# Redesigning a minibinder against dynactin subunit 5

The target was dynactin subunit 5 from *Anaeramoeba flamelloides*.

Target sequence: MEIETETFDPNKYLVTKPGNKISNQSILRGSQRIILSGKSIIKENTMIRGDLATTSFGKFCIIEKDCIIKPPYRRFQNQVVFYQLSIGNFNIIGENSVISSASIGNFVEIGKNCIIERGCILKDCCKILDGTILPAETVVAPYQIYGGKPGKLIGTLPESRLEKFQDYCIELYNSFIPKKK

Starting minibinder sequence: DENAEAYAEGQKLIREAAAEGYSSPAIYMARVLLNLFRNHGEDFYLADDEEDEGETEEQKLKRNLRKVLKKFNQ

Predicted complex (target, then binder):
Amino acid sequence: MEIETETFDPNKYLVTKPGNKISNQSILRGSQRIILSGKSIIKENTMIRGDLATTSFGKFCIIEKDCIIKPPYRRFQNQVVFYQLSIGNFNIIGENSVISSASIGNFVEIGKNCIIERGCILKDCCKILDGTILPAETVVAPYQIYGGKPGKLIGTLPESRLEKFQDYCIELYNSFIPKKK
Amino acid sequence: DENAEAYAEGQKLIREAAAEGYSSPAIYMARVLLNLFRNHGEDFYLADDEEDEGETEEQKLKRNLRKVLKKFNQ
Repeated sequence: MEIETETFDPNKYLVTKPGNKISNQSILRGSQRIILSGKSIIKENTMIRGDLATTSFGKFCIIEKDCIIKPPYRRFQNQVVFYQLSIGNFNIIGENSVISSASIGNFVEIGKNCIIERGCILKDCCKILDGTILPAETVVAPYQIYGGKPGKLIGTLPESRLEKFQDYCIELYNSFIPKKK
Repeated sequence: DENAEAYAEGQKLIREAAAEGYSSPAIYMARVLLNLFRNHGEDFYLADDEEDEGETEEQKLKRNLRKVLKKFNQ
């Protein structure tokens, strides 16, 4: 497994004691309702709409640049009601992806340029391929691979995925280090 | 509660910094840190912060907010 060291400008990142690394170019709306459990990375131009509903993240979530994370909604009696978006531990969200799922479990990999429509449930150890559009309220079972426009089941992952992906997330996090003067 | 009082003092500190002409990026990042503090009740302070025995949560929060303001002031 080869992960190249990626450096960041320490003058453009907030690094907290629990280990969150947050770009000063991120857009955290309603940050009082955005919950970060630690050791997570939020890169440039990623917008999180905590103003719409509580948005929570576990540990070791790596959110690449240019993402939009927006809580899901449902229609009830001709009204739109936004509800909580929860994301577990050890997840990667690829750049330029739009996330409106109700939940993302643990050890989930979402590729680049994905659109995860409202109310999707992405269970542990699943993978969403680059460029996938996952239709509203799709449930992705553990270890499933979805791809395409619209997203459909195209394969499965072995049981060894969990431990390997956990290690990958930890290494990605630890390889994201401040550049020297 | 003690966190609510510290949060209010942090808001005051940030408003004063804005009045003193700190840059918008500095004010934004200070608010992010303050709101992370409010949400968890845990030590969501700067990674390079060295704690002193006997400091109140308010004193720690204010010190960290001042560091963020200075760091991101462009």

All structures and outcomes described here were predicted by computer, and none was tested in an experiment.

## 1. Y28→I

The replacement Y28→I, in the binder's second helix, was predicted to be damaging relative to the starting design. Y28 had hydrogen-bonded to the backbone of target S26 and L28, whereas the variant could not be placed reliably on the target. Isoleucine is shorter and has no polar side-chain group, so losing those bonds was a plausible cause.

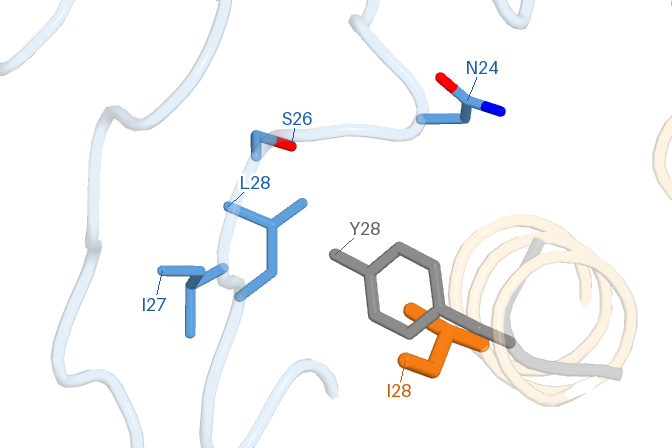
Y28→I beside target N24, S26, I27 and L28, with the old side chain gray, the new one orange and target residues blue. These views use one predicted model apiece and draw its polar contacts as dashes; a bond that most other predictions lack is treated as absent in the text.

## 2. L33→F

Also in helix 2, L33→F was predicted to be advantageous. The leucine had only grazed target L14, while phenylalanine packed against it. The larger ring probably bridged a gap to this hydrophobic side chain and buried more nonpolar surface. This variant became the best design so far.

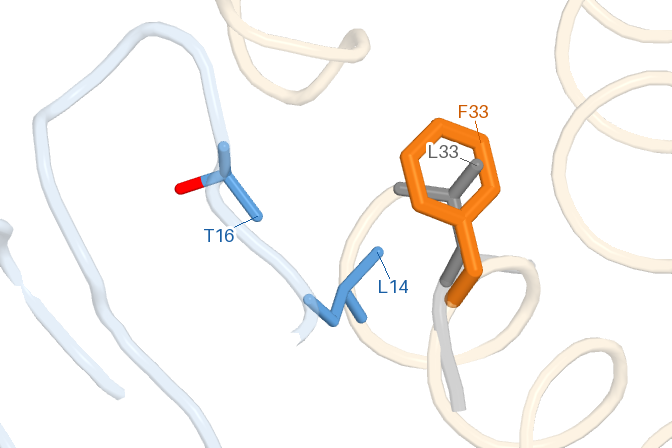
L33→F with target L14 and T16.

## 3. F72→I

In helix 3, F72→I was predicted to be severely damaging compared with the best design so far. F72 had rested against target K12, Y13, L14 and N24, and with isoleucine no dependable binding arrangement emerged. A compact, branched side chain probably could not cover the same surface as a broad ring.

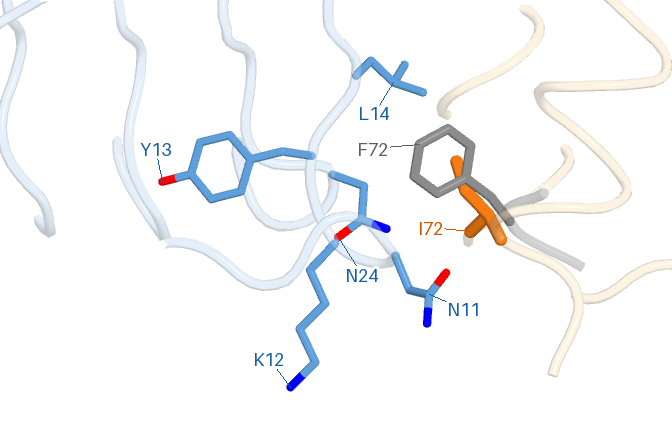
F72→I among target N11, K12, Y13, L14 and N24.

## 4. F72→L

At the same position, F72→L was predicted to be highly damaging. The binder's placement became uncertain without the ring that had lain on target K12, Y13, L14 and N24. Leucine branches farther from the backbone than isoleucine, yet both fared badly, suggesting that the site needed size or flatness as well as hydrophobicity.

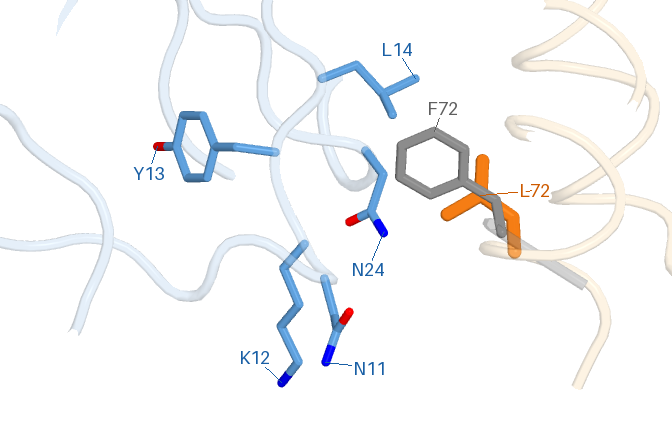
F72→L with target N11, K12, Y13, L14 and N24.

## 5. N35→Y

The helix 2 replacement N35→Y was predicted to be strongly damaging. N35 had hydrogen-bonded to target S31 and fitted against S31 and Q32, but the variant gave no trustworthy complex. Tyrosine can also form hydrogen bonds, though its hydroxyl sits at the end of a bulky ring, probably too far out for this close polar contact.

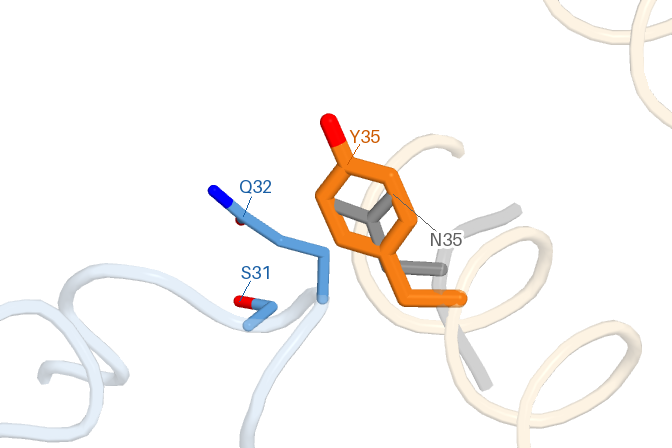
N35→Y next to target S31 and Q32.

## 6. V32→N, H40→M, L46→Y and K71→M

Together, V32→N, H40→M, L46→Y and K71→M were predicted to be severely damaging. Binder H40 had hydrogen-bonded to the backbone of target L36, and binder K71 to that of target P10 and Y13, while V32 and L46 had made only light contact. Methionine could not be expected to replace those bonds, but the variant had no reliable placement, and no single replacement could be blamed.

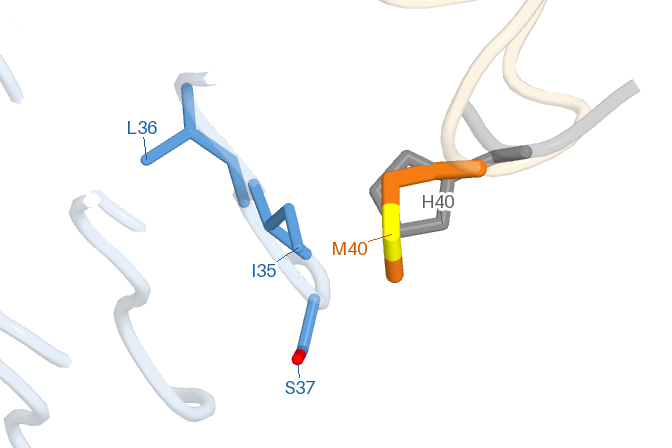
H40→M with target I35, L36 and S37.

## 7. L46→A

In the loop between helices 2 and 3, L46→A was predicted to be damaging. L46 had merely brushed target L14 through K17, and alanine made no lasting contact. Its neighbors suffered too: binder Y45 lost its backbone hydrogen bond to target K17, and A47 lost both its backbone bond and its packing with target V15. The leucine may therefore have held the loop in position for backbone pairing.

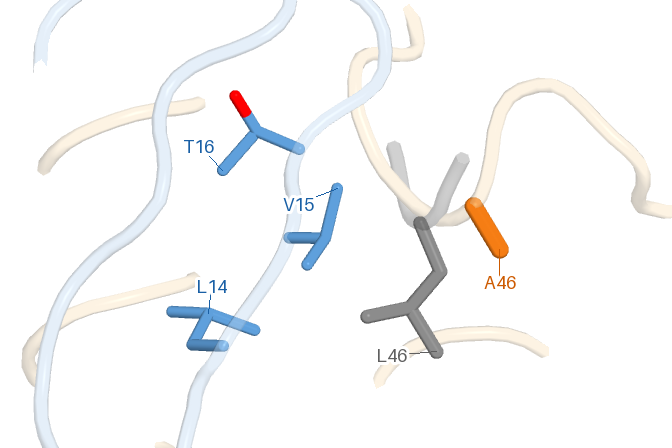
L46→A beside target L14, V15 and T16.

## 8. R31→M, F33→V, L36→A and A47→D

The variant combining R31→M, F33→V, L36→A and A47→D was predicted to be damaging. Binder V33 scarcely reached target L14, and position 36 traded packing on target L36 for contact with S31. Binder M31 stayed marginal, and D47 kept the backbone bond to target V15.

Elsewhere, binder N35 lost its hold on target S31 and Q32. Gains such as a salt bridge from binder E42 to target K17 apparently did not compensate. The smaller side chains may have let helix 2 shift, although their effects were not isolated.

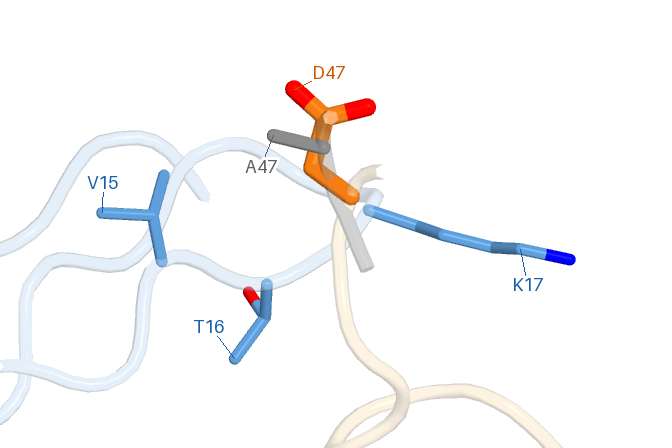
A47→D with target V15, T16 and K17.

## 9. F33→V, D43→E, F44→Q and L46→E

The set F33→V, D43→E, F44→Q and L46→E was predicted to be highly damaging. Binder F33 had packed against target L14, and F44 against T16 and P18, with D43 and L46 touching the target lightly. The variant's position was unresolved. Shrinking one hydrophobic side chain while making others polar may have removed too much nonpolar contact.

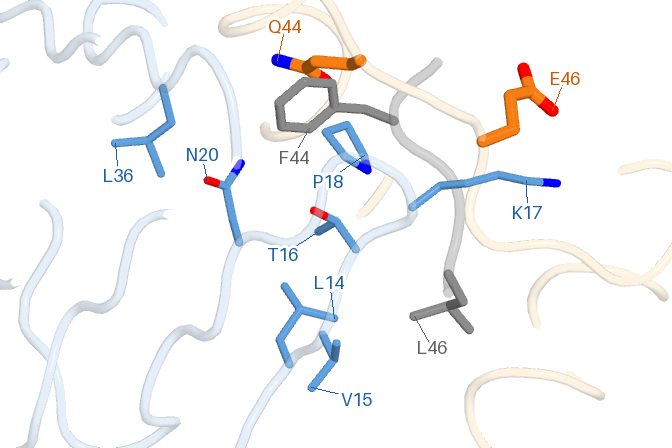
F44→Q and L46→E, laid onto the earlier design's pose, near target L14 through P18, N20 and L36.

## 10. F33→L, F44→L, D49→E and F72→Q

Combining F33→L, F44→L, D49→E and F72→Q was predicted to be severely damaging. Each phenylalanine had packed against the target, whereas D49 had only skimmed target K17, and no convincing complex remained. The earlier variants at position 72 made F72→Q a likely contributor, but this set also undid the favorable L33→F.

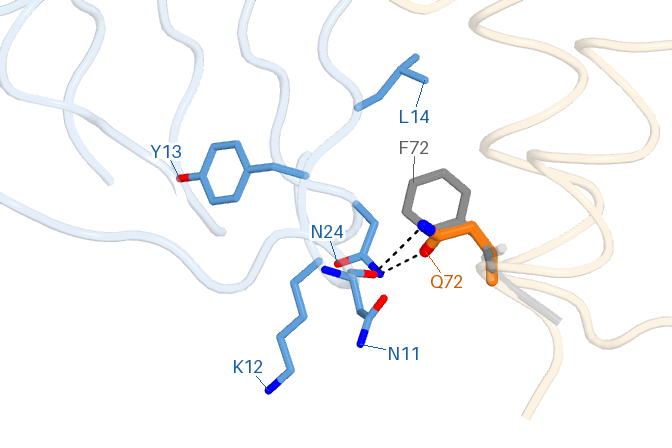
F72→Q among target N11, K12, Y13, L14 and N24.

## 11. H40→M

On its own, H40→M in helix 2 was predicted to be tolerated, with essentially no change. Histidine had packed against target I35 and hydrogen-bonded to the backbone of L36; methionine leaned on target S37 instead. The new packing may have offset the loss, and H40→M alone seemed unlikely to explain variant 6. The best design so far kept H40.

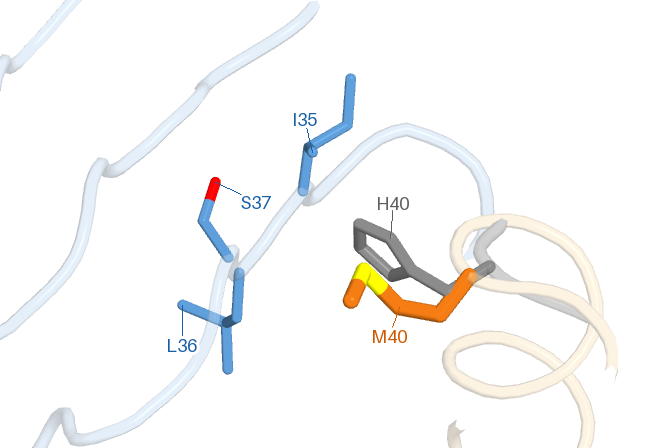
H40→M beside target I35, L36 and S37.

## 12. L36→R

The binder replacement L36→R, in helix 2, was predicted to be damaging. Leucine had packed against the target's own L36, while arginine hydrogen-bonded to the backbone of target S31 and I34. Binder K71 also lost its packing with target N11. The new bonds probably did not repay the lost hydrophobic contact and the cost of drawing a charge out of water.

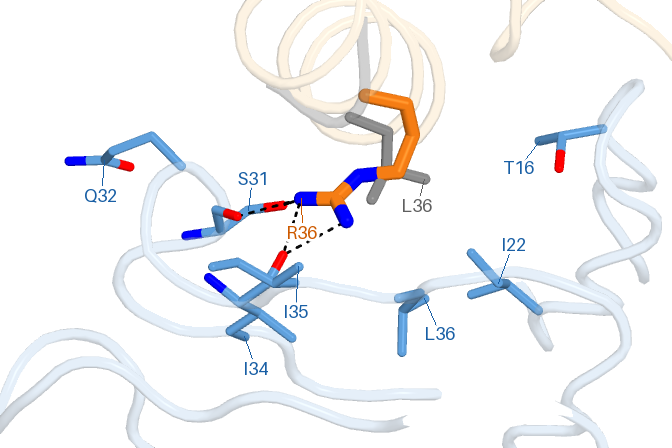
Binder L36→R with target T16, I22, S31, Q32, I34, I35 and L36.

## 13. A47→E

In the loop, A47→E was predicted to be tolerated but brought no gain, so it was not kept. Glutamate preserved the backbone hydrogen bond and packing with target V15, though not the packing with T16. A bond between backbones does not directly involve the side chain, which may explain why alanine, glutamate and the earlier aspartate all supported it.

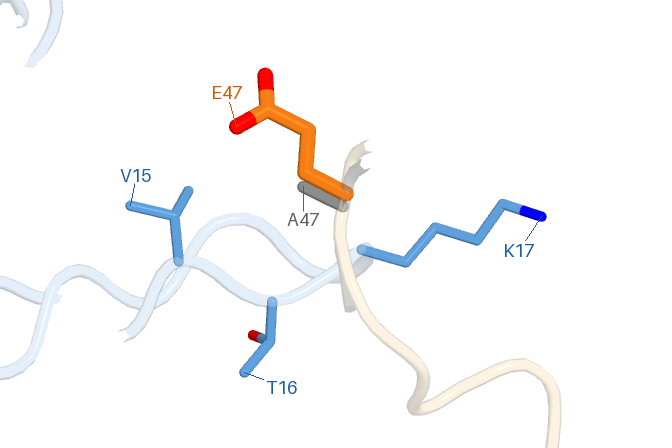
A47→E alongside target V15, T16 and K17.

## 14. E57→V

The helix 3 replacement E57→V was predicted to be advantageous and joined F33 in the best design so far. Neither glutamate nor valine made persistent contact with the target, so the contacts did not explain the gain.

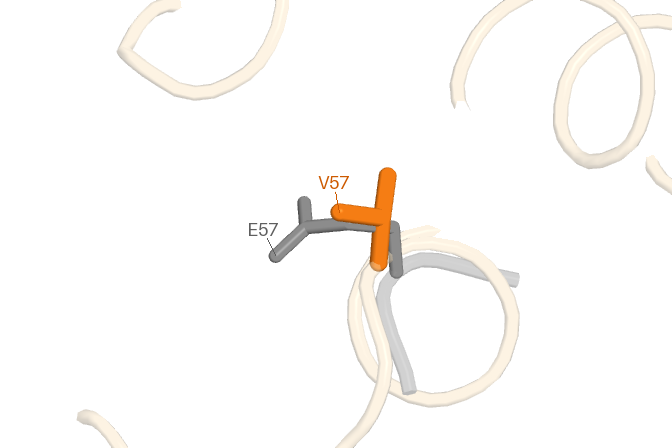
E57→V, with no target residue close enough to be drawn.

## 15. Y28→H, R31→E, E42→P and F44→V

As a group, Y28→H, R31→E, E42→P and F44→V were predicted to be advantageous, and all were carried forward. Binder H28 packed against target L28, in place of tyrosine's bonds to the S26 and L28 backbone. Position 31 still only grazed target S31, position 42 still had no regular partner, and V44 barely reached target P18, where F44 had packed on T16 and P18.

These contacts offered no clear reason for the gain. Proline may have stiffened the loop, but no replacement could be credited individually.

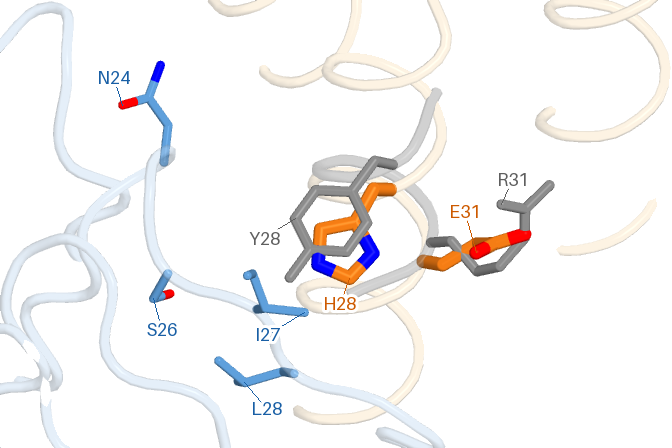
Y28→H and R31→E with target N24, S26, I27 and L28.

## 16. Y45→V

The loop replacement Y45→V was predicted to be advantageous, giving a new best design so far. Like tyrosine, valine packed against target K17 and shared a backbone hydrogen bond with it, while binder H28 gained packing with target I27. Valine branches at its beta carbon and favors an extended backbone, which may have suited this strand-like pairing.

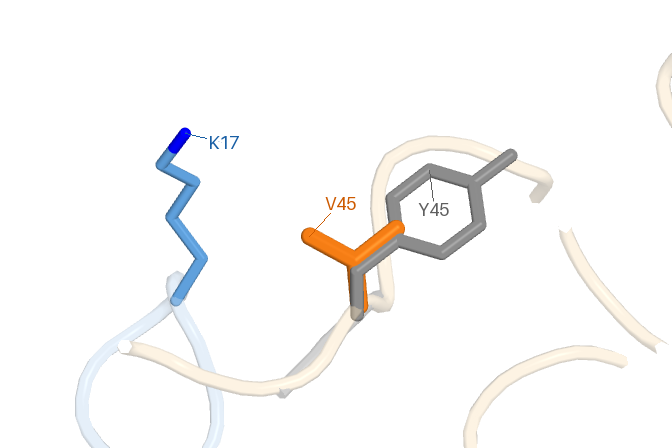
Y45→V next to target K17.

## 17. V45→F

At the same site, V45→F was predicted to be damaging. The backbone bond to target K17 survived, but the packing with it disappeared, as did that between binder H28 and target I27. Binder K60 also came close to target K17. Poorer packing and repulsion between these lysines could both have contributed.

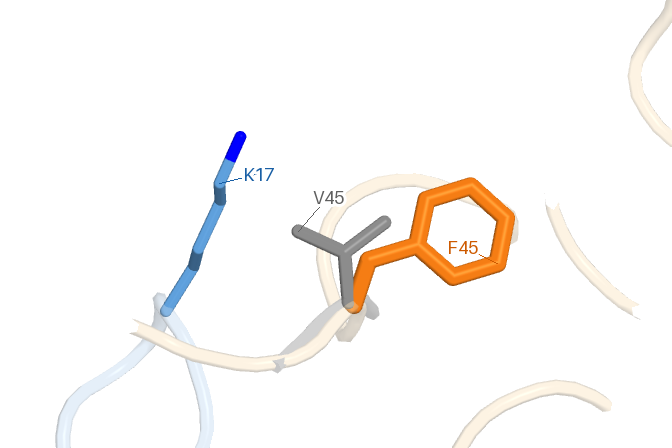
V45→F with target K17.

## 18. V45→K

The replacement V45→K was predicted to be severely damaging. Lysine retained both the backbone bond and the packing with target K17, so lost contacts did not account for the result. A positive charge beside K17 was a plausible cause, perhaps along with the loss of valine's backbone preference.

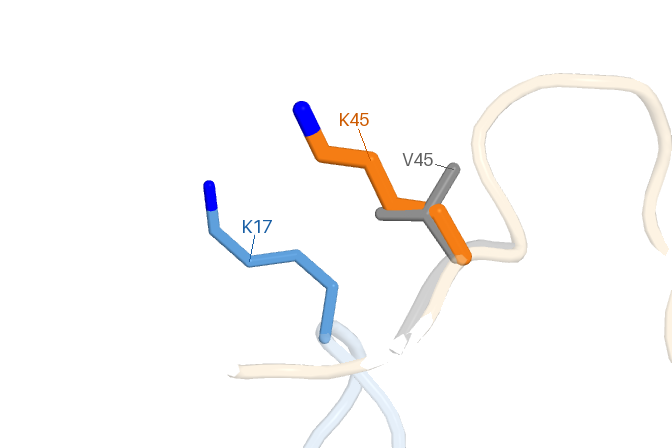
V45→K beside target K17.

## The resulting design

Variant 16 was the best overall, carrying Y28→H, R31→E, L33→F, E42→P, F44→V, Y45→V and E57→V. It was predicted to be far better than the starting design, with a confidently modelled interface.

Final sequence: DENAEAYAEGQKLIREAAAEGYSSPAIHMAEVFLNLFRNHGPDVVLADDEEDEGETVEQKLKRNLRKVLKKFNQ

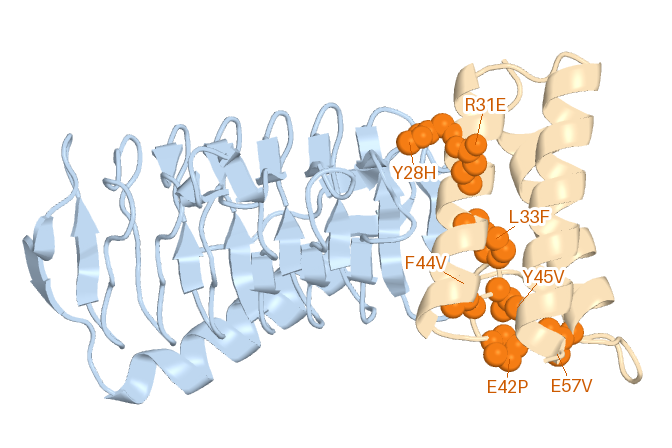
The whole final complex, with the target pale blue, the binder pale orange and side chains that differ from the start as orange spheres.

## What this target wants from a binder

The predictions favored large hydrophobic side chains around target L14, supplied by binder M29, F33 and F72. Phenylalanine did better than leucine at position 33, and far better than leucine or isoleucine at 72. Binder V32 and L36 extended the nonpolar contact to target L28 and L36.

Polar side chains bordered this packing. In the final model, binder H28 hydrogen-bonded to the backbone of target S26 and L28, as tyrosine originally had, suggesting a preference for a polar ring there. Binder N35 bonded to target S31, while N39, H40 and K71 reached the target backbone, although methionine was tolerated at 40. Positions 29, 32, 39 and 71 were never varied alone, so their preferences remained less certain.

In the loop, the predictions favored backbone pairing of binder positions 45 and 47 with target K17 and V15, using valine at 45, a supporting leucine at 46, and alanine or glutamate at 47. They argued against removing the ring at 28 or 72, trimming 46 to alanine, and placing tyrosine at 35, arginine at 36, or an aromatic residue or especially lysine at 45.